Nanobody variants against a Rickettsia HigA-family antidote protein

The target, an addiction module antidote protein of the HigA family from Rickettsia: MEPMGISQSKLARDIDVPVTRINNIIKHHRSISPDTALRLGKYFNINPRWWMNMQNQYDLELAEDEGWKITEDRIRTFSMAS

The starting binder, a nanobody (VHH): EVQLVESGGGLVQAGGSLRLSCAASGFTFPPYFMDWYRQAPGKQRVVVASITIRGSTLYSNSVKGRFTISRDNAKNTVYLQMNSLKPEDTAVYYCAAIYSILGIILAFYWGQGTQVTVSS

In silico complex, binder last:
């Protein structure tokens, strides 16, 4: 099995988006839009819903790593009426 | 060179169990996701289960409650415990290593697959 190294330019051409969309996702954004998920799902033959679920898992774990432990102590839990 | 080698497939009666293993080598650092996919005869390859480097799991609805994915990061090995097997679980099972976020995701790696056949 060969490693799959796909350039940003090749990916953009193959899924029919401007290369700037790919660059912006890689450089500044961690989330993939539903439109991008559909295009990637077709390209890689992966159910787009599964792709979005993987992104959600990654995003939550990243947010937890970026200081949630400190922030968590400052947040109150909603209480049922007493 | 990155290699993924699946093992543990075979022929089993409906209701039986199998445990698949996937040994990964050649990675500079552990992939964030390790997944199992399957491809039934005449069908497209579909995802079965995924596990993150932190141990969080995702399952397809067709296997939830019956299959368990686990991962040993020190050995770069992922496992799939398959219980209560059904004939529709018959497929070639593939291990995959996936780096999340688009720049990482462009490095998909696949194994050669291991056949699982469930007889009625």
């Amino acid at each position: 099995m060969e490693p799959m190294g796909i350039s940003q330019s090749k990916l953009a051409r193959d899924i029919d988006v401007p290369v700037t969309r790919i660059n912006n996702i890689i450089k500044h954004h961690r989330s993939i839009s539903p439109d991008t998920a559909l295009r990637l799902g077709k390209y890689f033959n992966i159910n787009p819903r599964w792709w979005m679920n993987m992104q959600n898992q990654y995003d939550l774990e990243l947010a937890e790593d970026e200081g949630w432990k400190i922030t968590e102590d400052r947040i109150r839990t909603f209480s049922m009426a007493s | 060179e990155v290699q993924l080698v699946e093992s543990g497939g075979g022929l089993v009666q409906a209701g039986g169990s199998l445990r698949l293993s996937c040994a990964a080598s050649g990675f500079t650092f552990p992939p964030y996701f390790m997944d199992w996919y399957r491809q039934a005869p005449g069908k497209q390859r579909v995802v079965v289960a995924s596990i993150t480097i932190r141990g969080s799991t995702l399952y397809s609805n067709s296997v939830k409650g019956r299959f368990t994915i686990s991962r040993d990061n020190a050995k770069n090995t992922v496992y799939l415990q398959m219980n209560s097997l059904k004939p529709e679980d018959t497929a070639v099972y593939y291990c995959a290593a996936i780096y999340s976020i688009l720049g990482i995701i462009l490095a998909f790696y696949w194994g050669q697959g291991t056949q699982v056949t469930v007889s009625s």

The site on the target is largely helical. It offers aliphatic side chains such as Ile22, Ile25, Ile26 and Met54, the aromatic rings of Phe44, Trp50, Trp51 and Tyr58, and polar groups on Gln55, Gln57 and Glu61. Target loops add Glu2 to Ile6, Arg30 to Ile32, and Ile46.

All structures and effects on binding described here are computed rather than measured. Each variant is made from and compared with the baseline, the best design so far. Residues are numbered sequentially along each chain, not by an antibody scheme.

1. What does Ile53Pro do in the binder's CDR2? The starting design cannot be placed reliably on the target, so Ile53 has no contacts to describe. Prediction: The edit is predicted to boost binding greatly, and this variant becomes the baseline. Pro53 rests against the target's Tyr58. Proline restricts the backbone and pairs well with aromatic rings, so it may both shape the loop and supply a fitting surface.

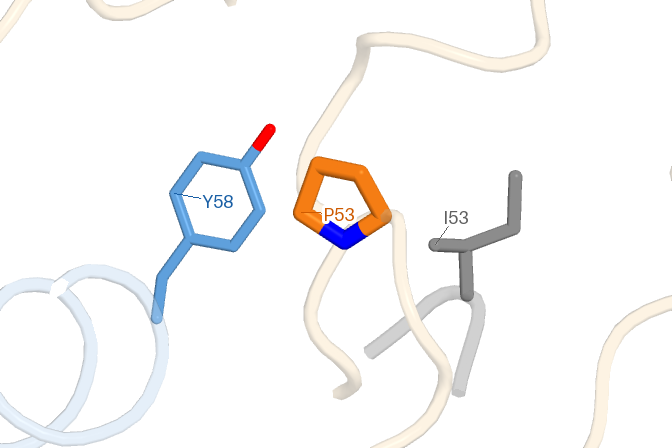
Ile53Pro beside target Tyr58, with the old side chain in gray, the new one in orange and the target in blue. Only one of the repeated predictions is pictured each time, with dashes for its possible hydrogen bonds; only those that persist from model to model count as bonds in the text.

2. How does Ile101Leu fare in CDR3, where the isoleucine lies against the target's Ile26? Prediction: Binding is predicted to stay about the same, and the baseline is kept. Leu101 meets the same residue, while binder Tyr109 loses touch with target Met4. The two equally sized hydrophobic side chains appear interchangeable here.

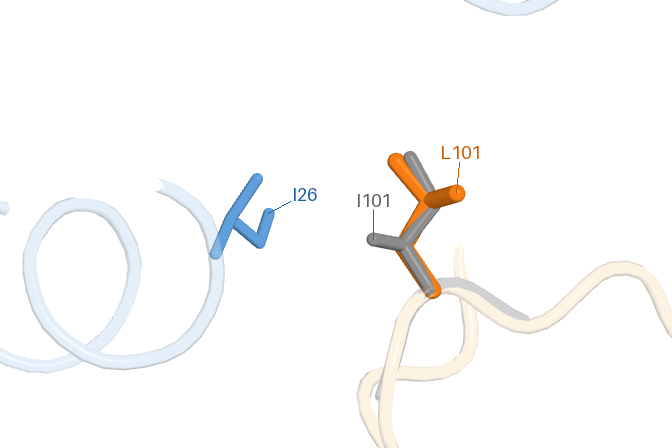
Ile101Leu next to the target's Ile26.

3. What follows from Leu102Arg, which replaces a CDR3 leucine touching the target's Ile25 and His29? Prediction: This variant is predicted to improve binding and takes over as the baseline. Arg102 hydrogen-bonds to the target backbone at Ile25 and Ile26, and both touches and hydrogen-bonds to His29. Binder Ile104 and Leu106 also gain contact with target Ile26. The likely advantage is that arginine engages polar groups that a leucine side chain cannot.

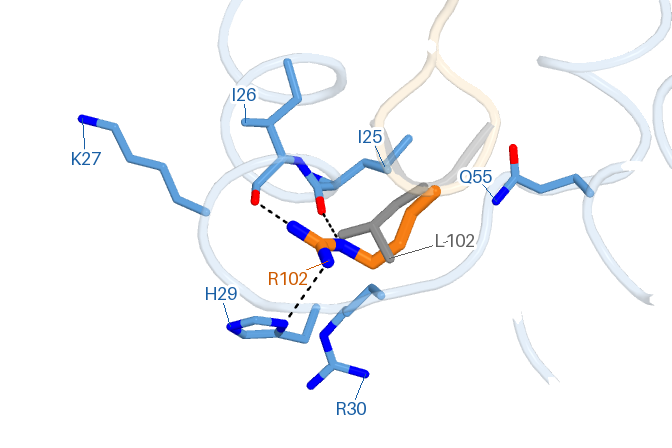
Leu102Arg among target residues including Ile25, Ile26 and His29.

4. What happens when Pro31Ala, Arg54Leu and Arg102Gly are made together? Pro31 in CDR1 has no consistent target contact. Arg54 in CDR2 lies along target Tyr58 and Glu61 and forms a salt bridge with Asp65, while Arg102 bonds to target His29 and the backbone of Ile25 and Ile26. Prediction: The combination is predicted to boost binding, and all three edits enter the baseline. Ala31 also lacks a steady partner. Leu54 gives up the salt bridge but nestles against target Tyr58, Glu61 and Leu62. Gly102 trades the arginine's bonds for a backbone-to-backbone hydrogen bond with target Ile32, and binder Phe27 now reaches target Pro3. Added hydrophobic packing and a closer backbone approach could both help, but no edit can be credited alone.

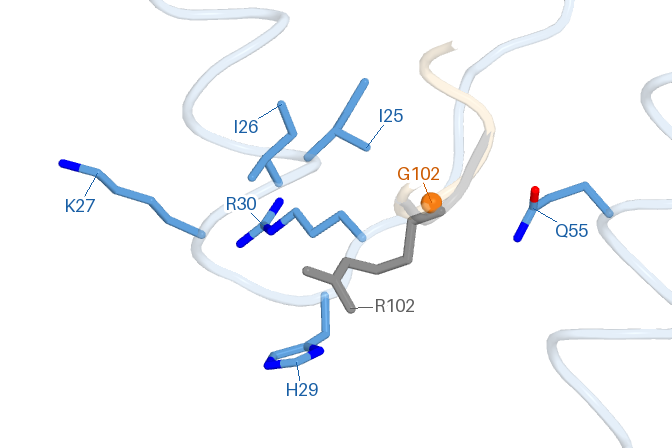
Arg102Gly with target residues including Ile25, Ile26, His29 and Arg30.

5. What is the effect of Gly103Ser in CDR3, where the glycine backbone hydrogen-bonds to the target's Trp51 and Gln55? Prediction: Serine is predicted to impair binding severely, so Gly103 stays. Ser103 keeps the bond to Trp51 and presses against target Ile32 and Gln55, but the bond to Gln55 disappears, as does the one between binder Gly102 and target Ile32. Even a small side chain seems to push this stretch of backbone away from its partners.

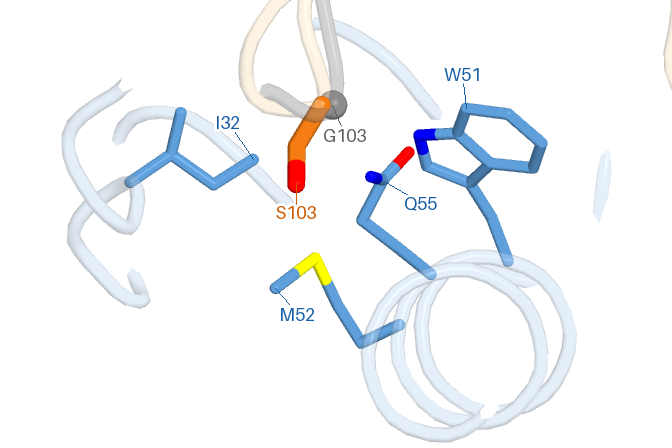
Gly103Ser amid the target's Ile32, Trp51, Met52 and Gln55.

6. How does the design respond to Leu106Thr? This CDR3 leucine touches target Ile26, and its backbone hydrogen-bonds to that of target Ile6. Prediction: The edit is predicted to diminish binding and is not kept. Thr106 preserves the backbone bond but no longer reaches Ile26, and binder Phe27 parts from target Pro3. A shorter, more polar side chain probably covers this hydrophobic spot less well.

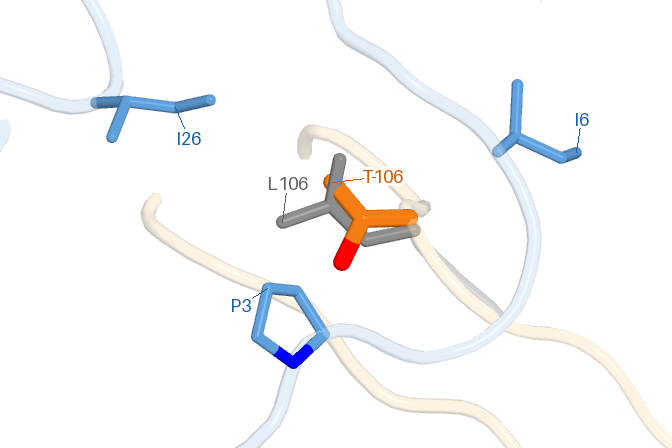
Leu106Thr near the target's Pro3, Ile6 and Ile26.

7. What do Pro53Ala, Leu54Tyr and Leu106Val do in combination? Pro53 touches target Tyr58, Leu54 meets target Tyr58, Glu61 and Leu62, and Leu106 has its backbone bond to target Ile6 and its contact with Ile26. Prediction: Together they are predicted to impair binding, leaving the baseline as it is. Ala53 still meets Tyr58, and Tyr54 keeps the leucine's partners while adding packing and a hydrogen bond with target Asp65. Val106, however, only grazes Ile6 and Ile26. Binder Tyr109 gains target Met4, and binder Phe27 loses target Pro3. Poorer contact at 106 would agree with variant 6, though the edits' effects cannot be separated.

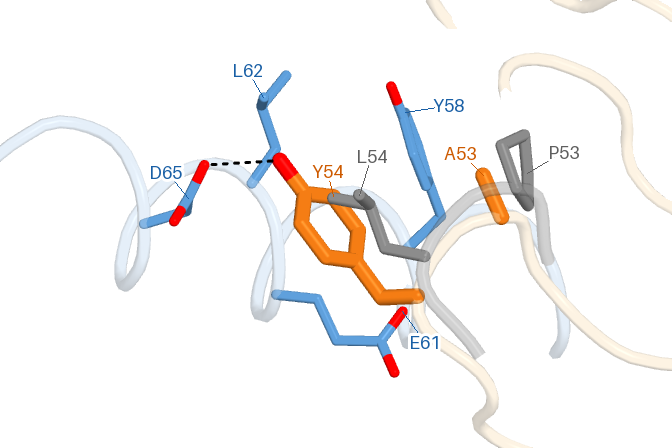
Leu54Tyr and Pro53Ala alongside target Tyr58, Glu61, Leu62 and Asp65.

8. What comes of Phe108Leu, at a CDR3 ring that sits against the target's Phe44 and Ile46? Prediction: Little change in binding is expected, and the baseline retains Phe108. Leu108 stays on Phe44 but loses Ile46, which suggests that a smaller hydrophobic group covering part of this patch is enough.

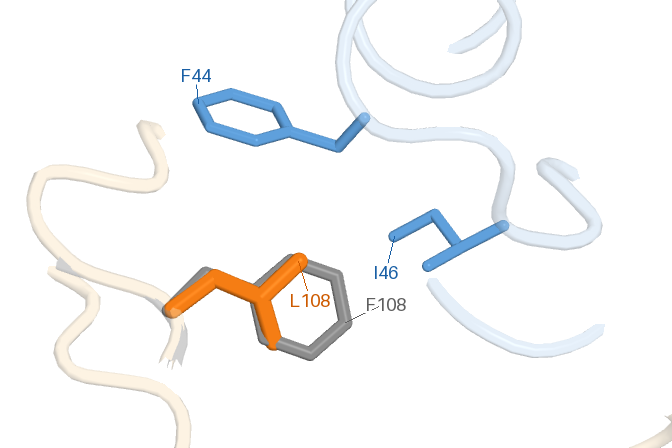
Phe108Leu with the target's Phe44 and Ile46.

9. How does Thr52Arg compare with the baseline? In CDR2, Thr52 touches target Tyr58 and hydrogen-bonds to target Glu61. Prediction: Modelled binding is about level, so Thr52 remains. Arg52 bonds to the target backbone at Asn53 and Met54 and lies across target Met54, Gln57 and Tyr58, while binder Leu106 gains a backbone bond with target Gly5. The threonine's bond to Glu61 is gone, and binder Phe27, Leu54 and Ser56 lose their packing with target Pro3, Leu62 and Gln57, respectively. The gains and losses may simply cancel.

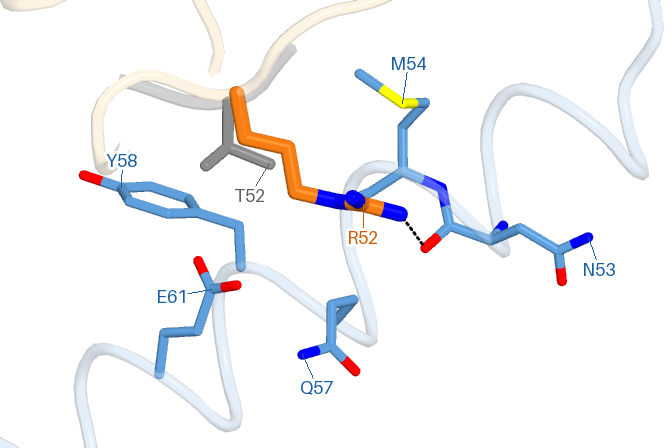
Thr52Arg beside target Asn53, Met54, Gln57, Tyr58 and Glu61.

10. What does Ile105Leu change, where the CDR3 isoleucine meets the rings of target Phe44 and Trp51? Prediction: Leucine is predicted to diminish binding and is left out. It touches both rings too, although binder Phe27 slips off target Pro3. These contacts do not clearly explain the result. Isoleucine's branch close to the backbone may fit the aromatic surface better.

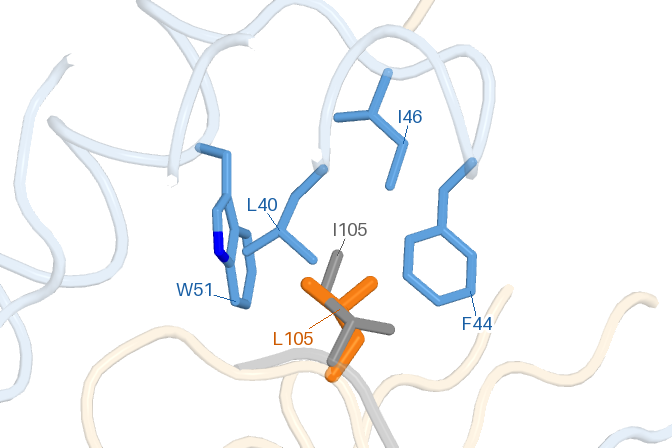
Ile105Leu among the target's Leu40, Phe44, Ile46 and Trp51.

11. What about Ile104Val next door, where the isoleucine sits among target Ile22, Ile25, Ile26 and Ile32? Prediction: The edit is predicted to leave binding essentially unchanged, and the baseline stands. Val104 loses Ile32 but holds the rest of the cluster, and binder Tyr99 picks up target Glu2. Valine is hydrophobic and branched in the same way, which probably preserves most of the fit.

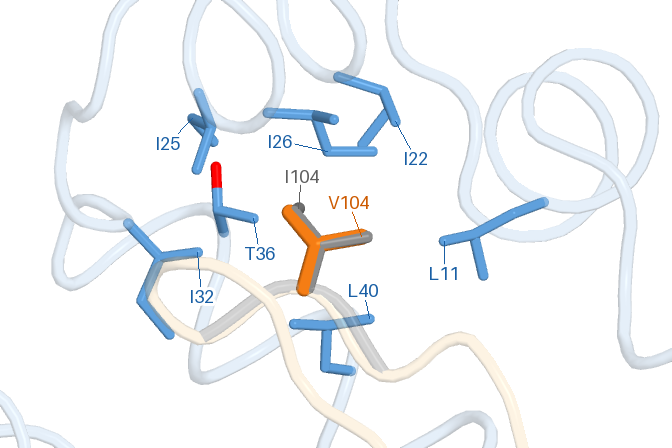
Ile104Val with target residues including Ile22, Ile25, Ile26 and Ile32.

12. How does Phe108His affect the spot where the binder's phenylalanine covers target Phe44 and Ile46? Prediction: Computed binding hardly moves, and the edit is not carried forward. His108 contacts both residues. Taken with variant 8, this suggests that the position accepts an aliphatic side chain or a more polar ring in place of phenylalanine.

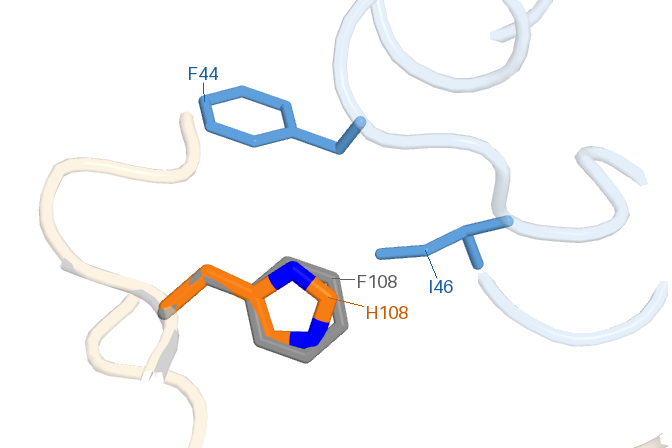
Phe108His next to target Phe44 and Ile46.

13. What results from Gly102Lys, given that the glycine's backbone hydrogen-bonds to that of target Ile32? Prediction: Binding is predicted to hold steady, and Gly102 remains in the baseline. Lys102 lacks the Ile32 bond but runs along target His29, Arg30 and Asp59, forming a salt bridge with the aspartate. One polar interaction apparently stands in for another.

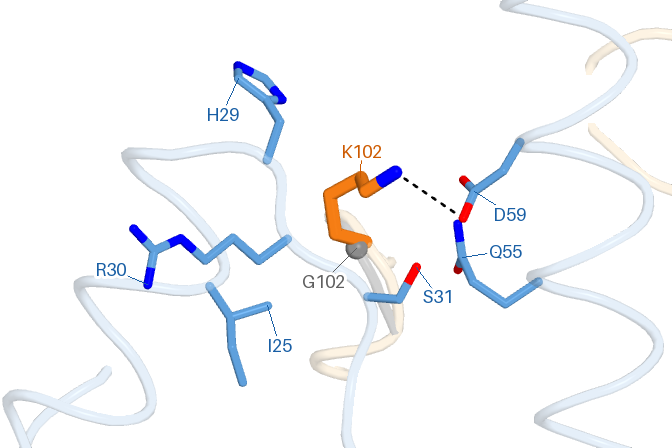
Gly102Lys near target residues including His29, Arg30 and Asp59.

14. What happens with Ser50Lys in CDR2? The binder's serine hydrogen-bonds to target Trp50 and is tucked against that ring and target Met54. Prediction: Lysine is predicted to diminish binding sharply, so the serine stays. Lys50 touches both residues without making the hydrogen bond. Binder Ser60 gains contact with target Trp50, while binder Phe27 and Leu54 lose target Pro3 and Leu62, respectively. A long, charged side chain is probably hard to accommodate against this largely nonpolar surface.

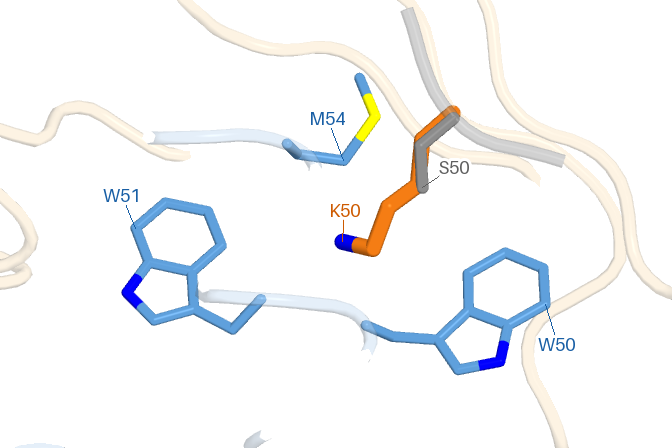
Ser50Lys beside the target's Trp50, Trp51 and Met54.

15. How does Gly102Gln fare in place of the glycine that bonds to the backbone of target Ile32? Prediction: No real shift in binding is expected, and the baseline is unchanged. Gln102 touches target Ile25 and His29 and hydrogen-bonds to the backbone of His29 and Arg30 instead, while binder Leu106 loses target Ile26. As with lysine, new polar contacts seem to make up for the glycine's bond.

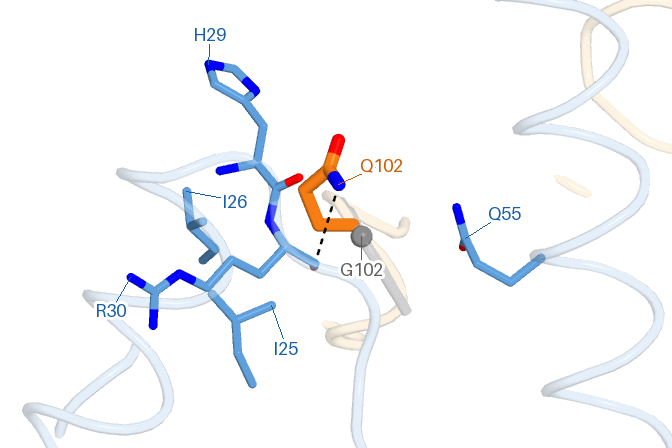
Gly102Gln with target residues including Ile25, His29 and Arg30.

16. What is the effect of Phe27Leu in CDR1, where the ring leans on the target's Pro3? Prediction: The variant is predicted to bind about as well as the baseline, which keeps Phe27. Leu27 leaves Pro3 and only brushes target Glu2. The Pro3 contact therefore looks dispensable, and its loss is unlikely to explain the declines in other variants.

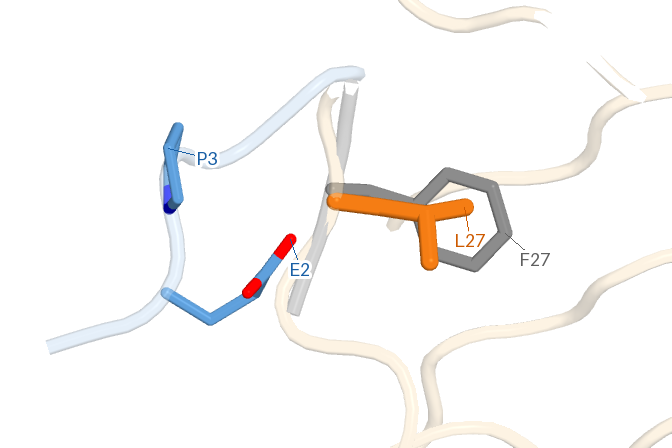
Phe27Leu near the target's Glu2 and Pro3.

17. What does Ser100Trp do in CDR3, where the serine sits against target Trp51 and hydrogen-bonds to target Gln55? Prediction: Tryptophan is predicted to impair binding greatly and is not adopted. The binder can no longer be positioned with confidence, so there are no new contacts to interpret. Plausibly the bulky ring cannot fit where the serine does and disrupts the seating of the loop.

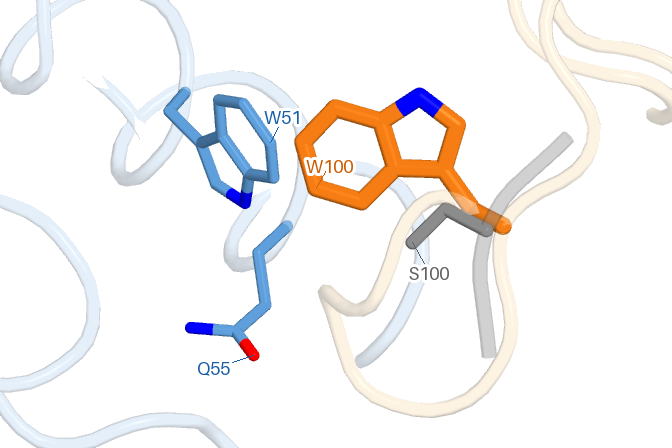
Ser100Trp with the target's Trp51 and Gln55.

18. What follows from Ser50Glu, at the serine that touches target Trp50 and Met54 and hydrogen-bonds to the tryptophan? Prediction: This edit is predicted to diminish binding, and the baseline keeps Ser50. Glu50 retains those interactions, but binder Phe27, Phe33 and Ser56 lose their packing with target Pro3, Gln55 and Gln57, respectively. Extra length and charge are again the likely burden. The surviving hydrogen bond may be why the penalty is smaller than with lysine.

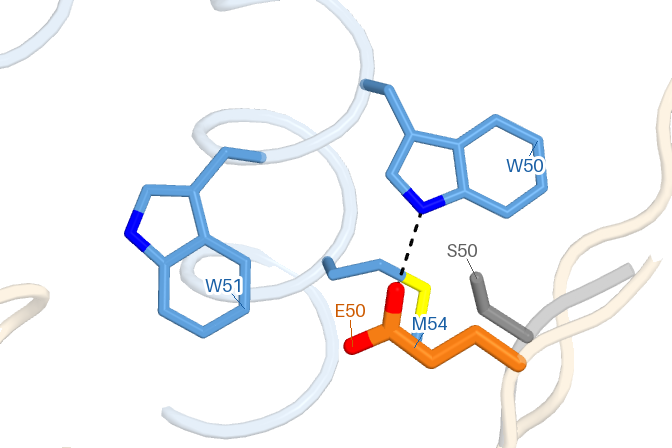
Ser50Glu alongside target Trp50, Trp51 and Met54.

19. How does the design respond to Gly103Thr, at the glycine whose backbone bonds to target Trp51 and Gln55? Prediction: Threonine is predicted to impair binding heavily, so glycine is retained. Thr103 contacts target Ile32 and Gln55 and keeps the Trp51 bond, but the Gln55 bond and binder Gly102's bond to Ile32 both vanish. Binder Phe27 and Phe33 lose target Pro3 and Gln55, respectively, while binder Tyr109 gains target Met4. Serine breaks the same hydrogen bonds, which points to a lack of room for a side chain here.

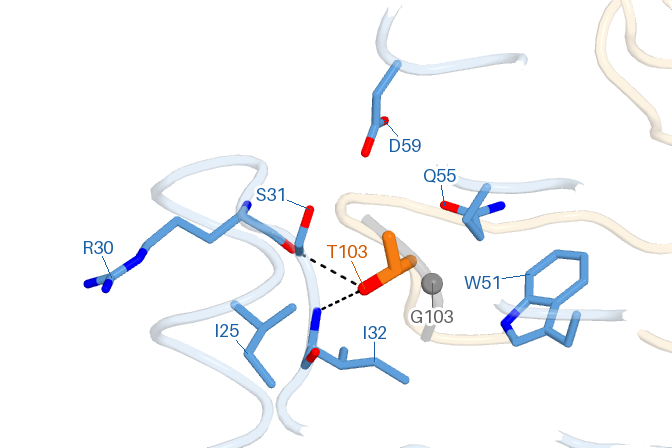
Gly103Thr amid target residues including Ile32, Trp51 and Gln55.

The best design overall is variant 4, which differs from the start by Pro31Ala, Ile53Pro, Arg54Leu and Leu102Gly. It is predicted to bind far better than the starting nanobody, and its interface is modelled with confidence.

Its sequence: EVQLVESGGGLVQAGGSLRLSCAASGFTFPAYFMDWYRQAPGKQRVVVASITPLGSTLYSNSVKGRFTISRDNAKNTVYLQMNSLKPEDTAVYYCAAIYSIGGIILAFYWGQGTQVTVSS

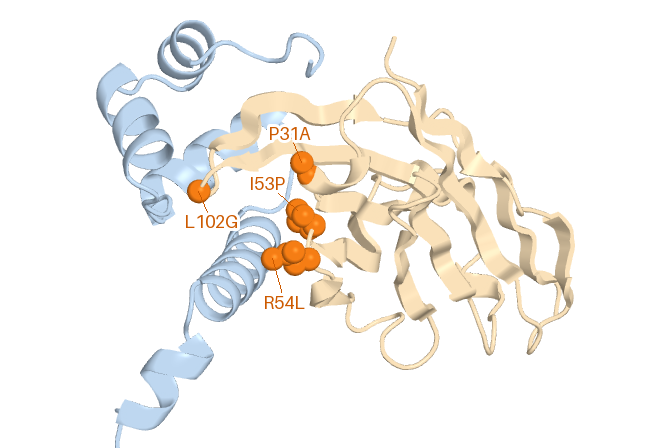
The whole final complex, with the target in pale blue, the binder in pale orange and the side chains that differ from the start as orange spheres.

What does this target want from a binder? The predictions favor a CDR3 that brings its backbone close to the target and lays hydrophobic side chains alongside. That means a small residue at 100, where serine bonds to target Gln55, and glycine at 103, whose backbone bonds to target Trp51 and Gln55. Isoleucine or valine at 104 suits the target's isoleucine cluster, isoleucine is preferred to leucine at 105 against target Phe44 and Trp51, and Leu106 reaches target Ile26 while pairing its backbone with target Ile6. Position 102 appears to suit residues that make a polar contact, with glycine, lysine and glutamine about equal.

In CDR2, the predictions favor a small hydrogen-bonding serine at 50 against target Trp50, and proline at 53 against target Tyr58, the only edit with a large predicted gain. Binder Leu54 lies on the same target helix, though its own contribution is not isolated. In CDR1, Phe33 spans target Trp51, Met54, Gln55 and Tyr58, but no variant tests it.

Binder positions 27, 52, 101 and 108 tolerate the replacements tried. The predictions argue against long, charged side chains at 50, a bulky ring at 100, even a small side chain at 103, and a shorter, polar residue at 106.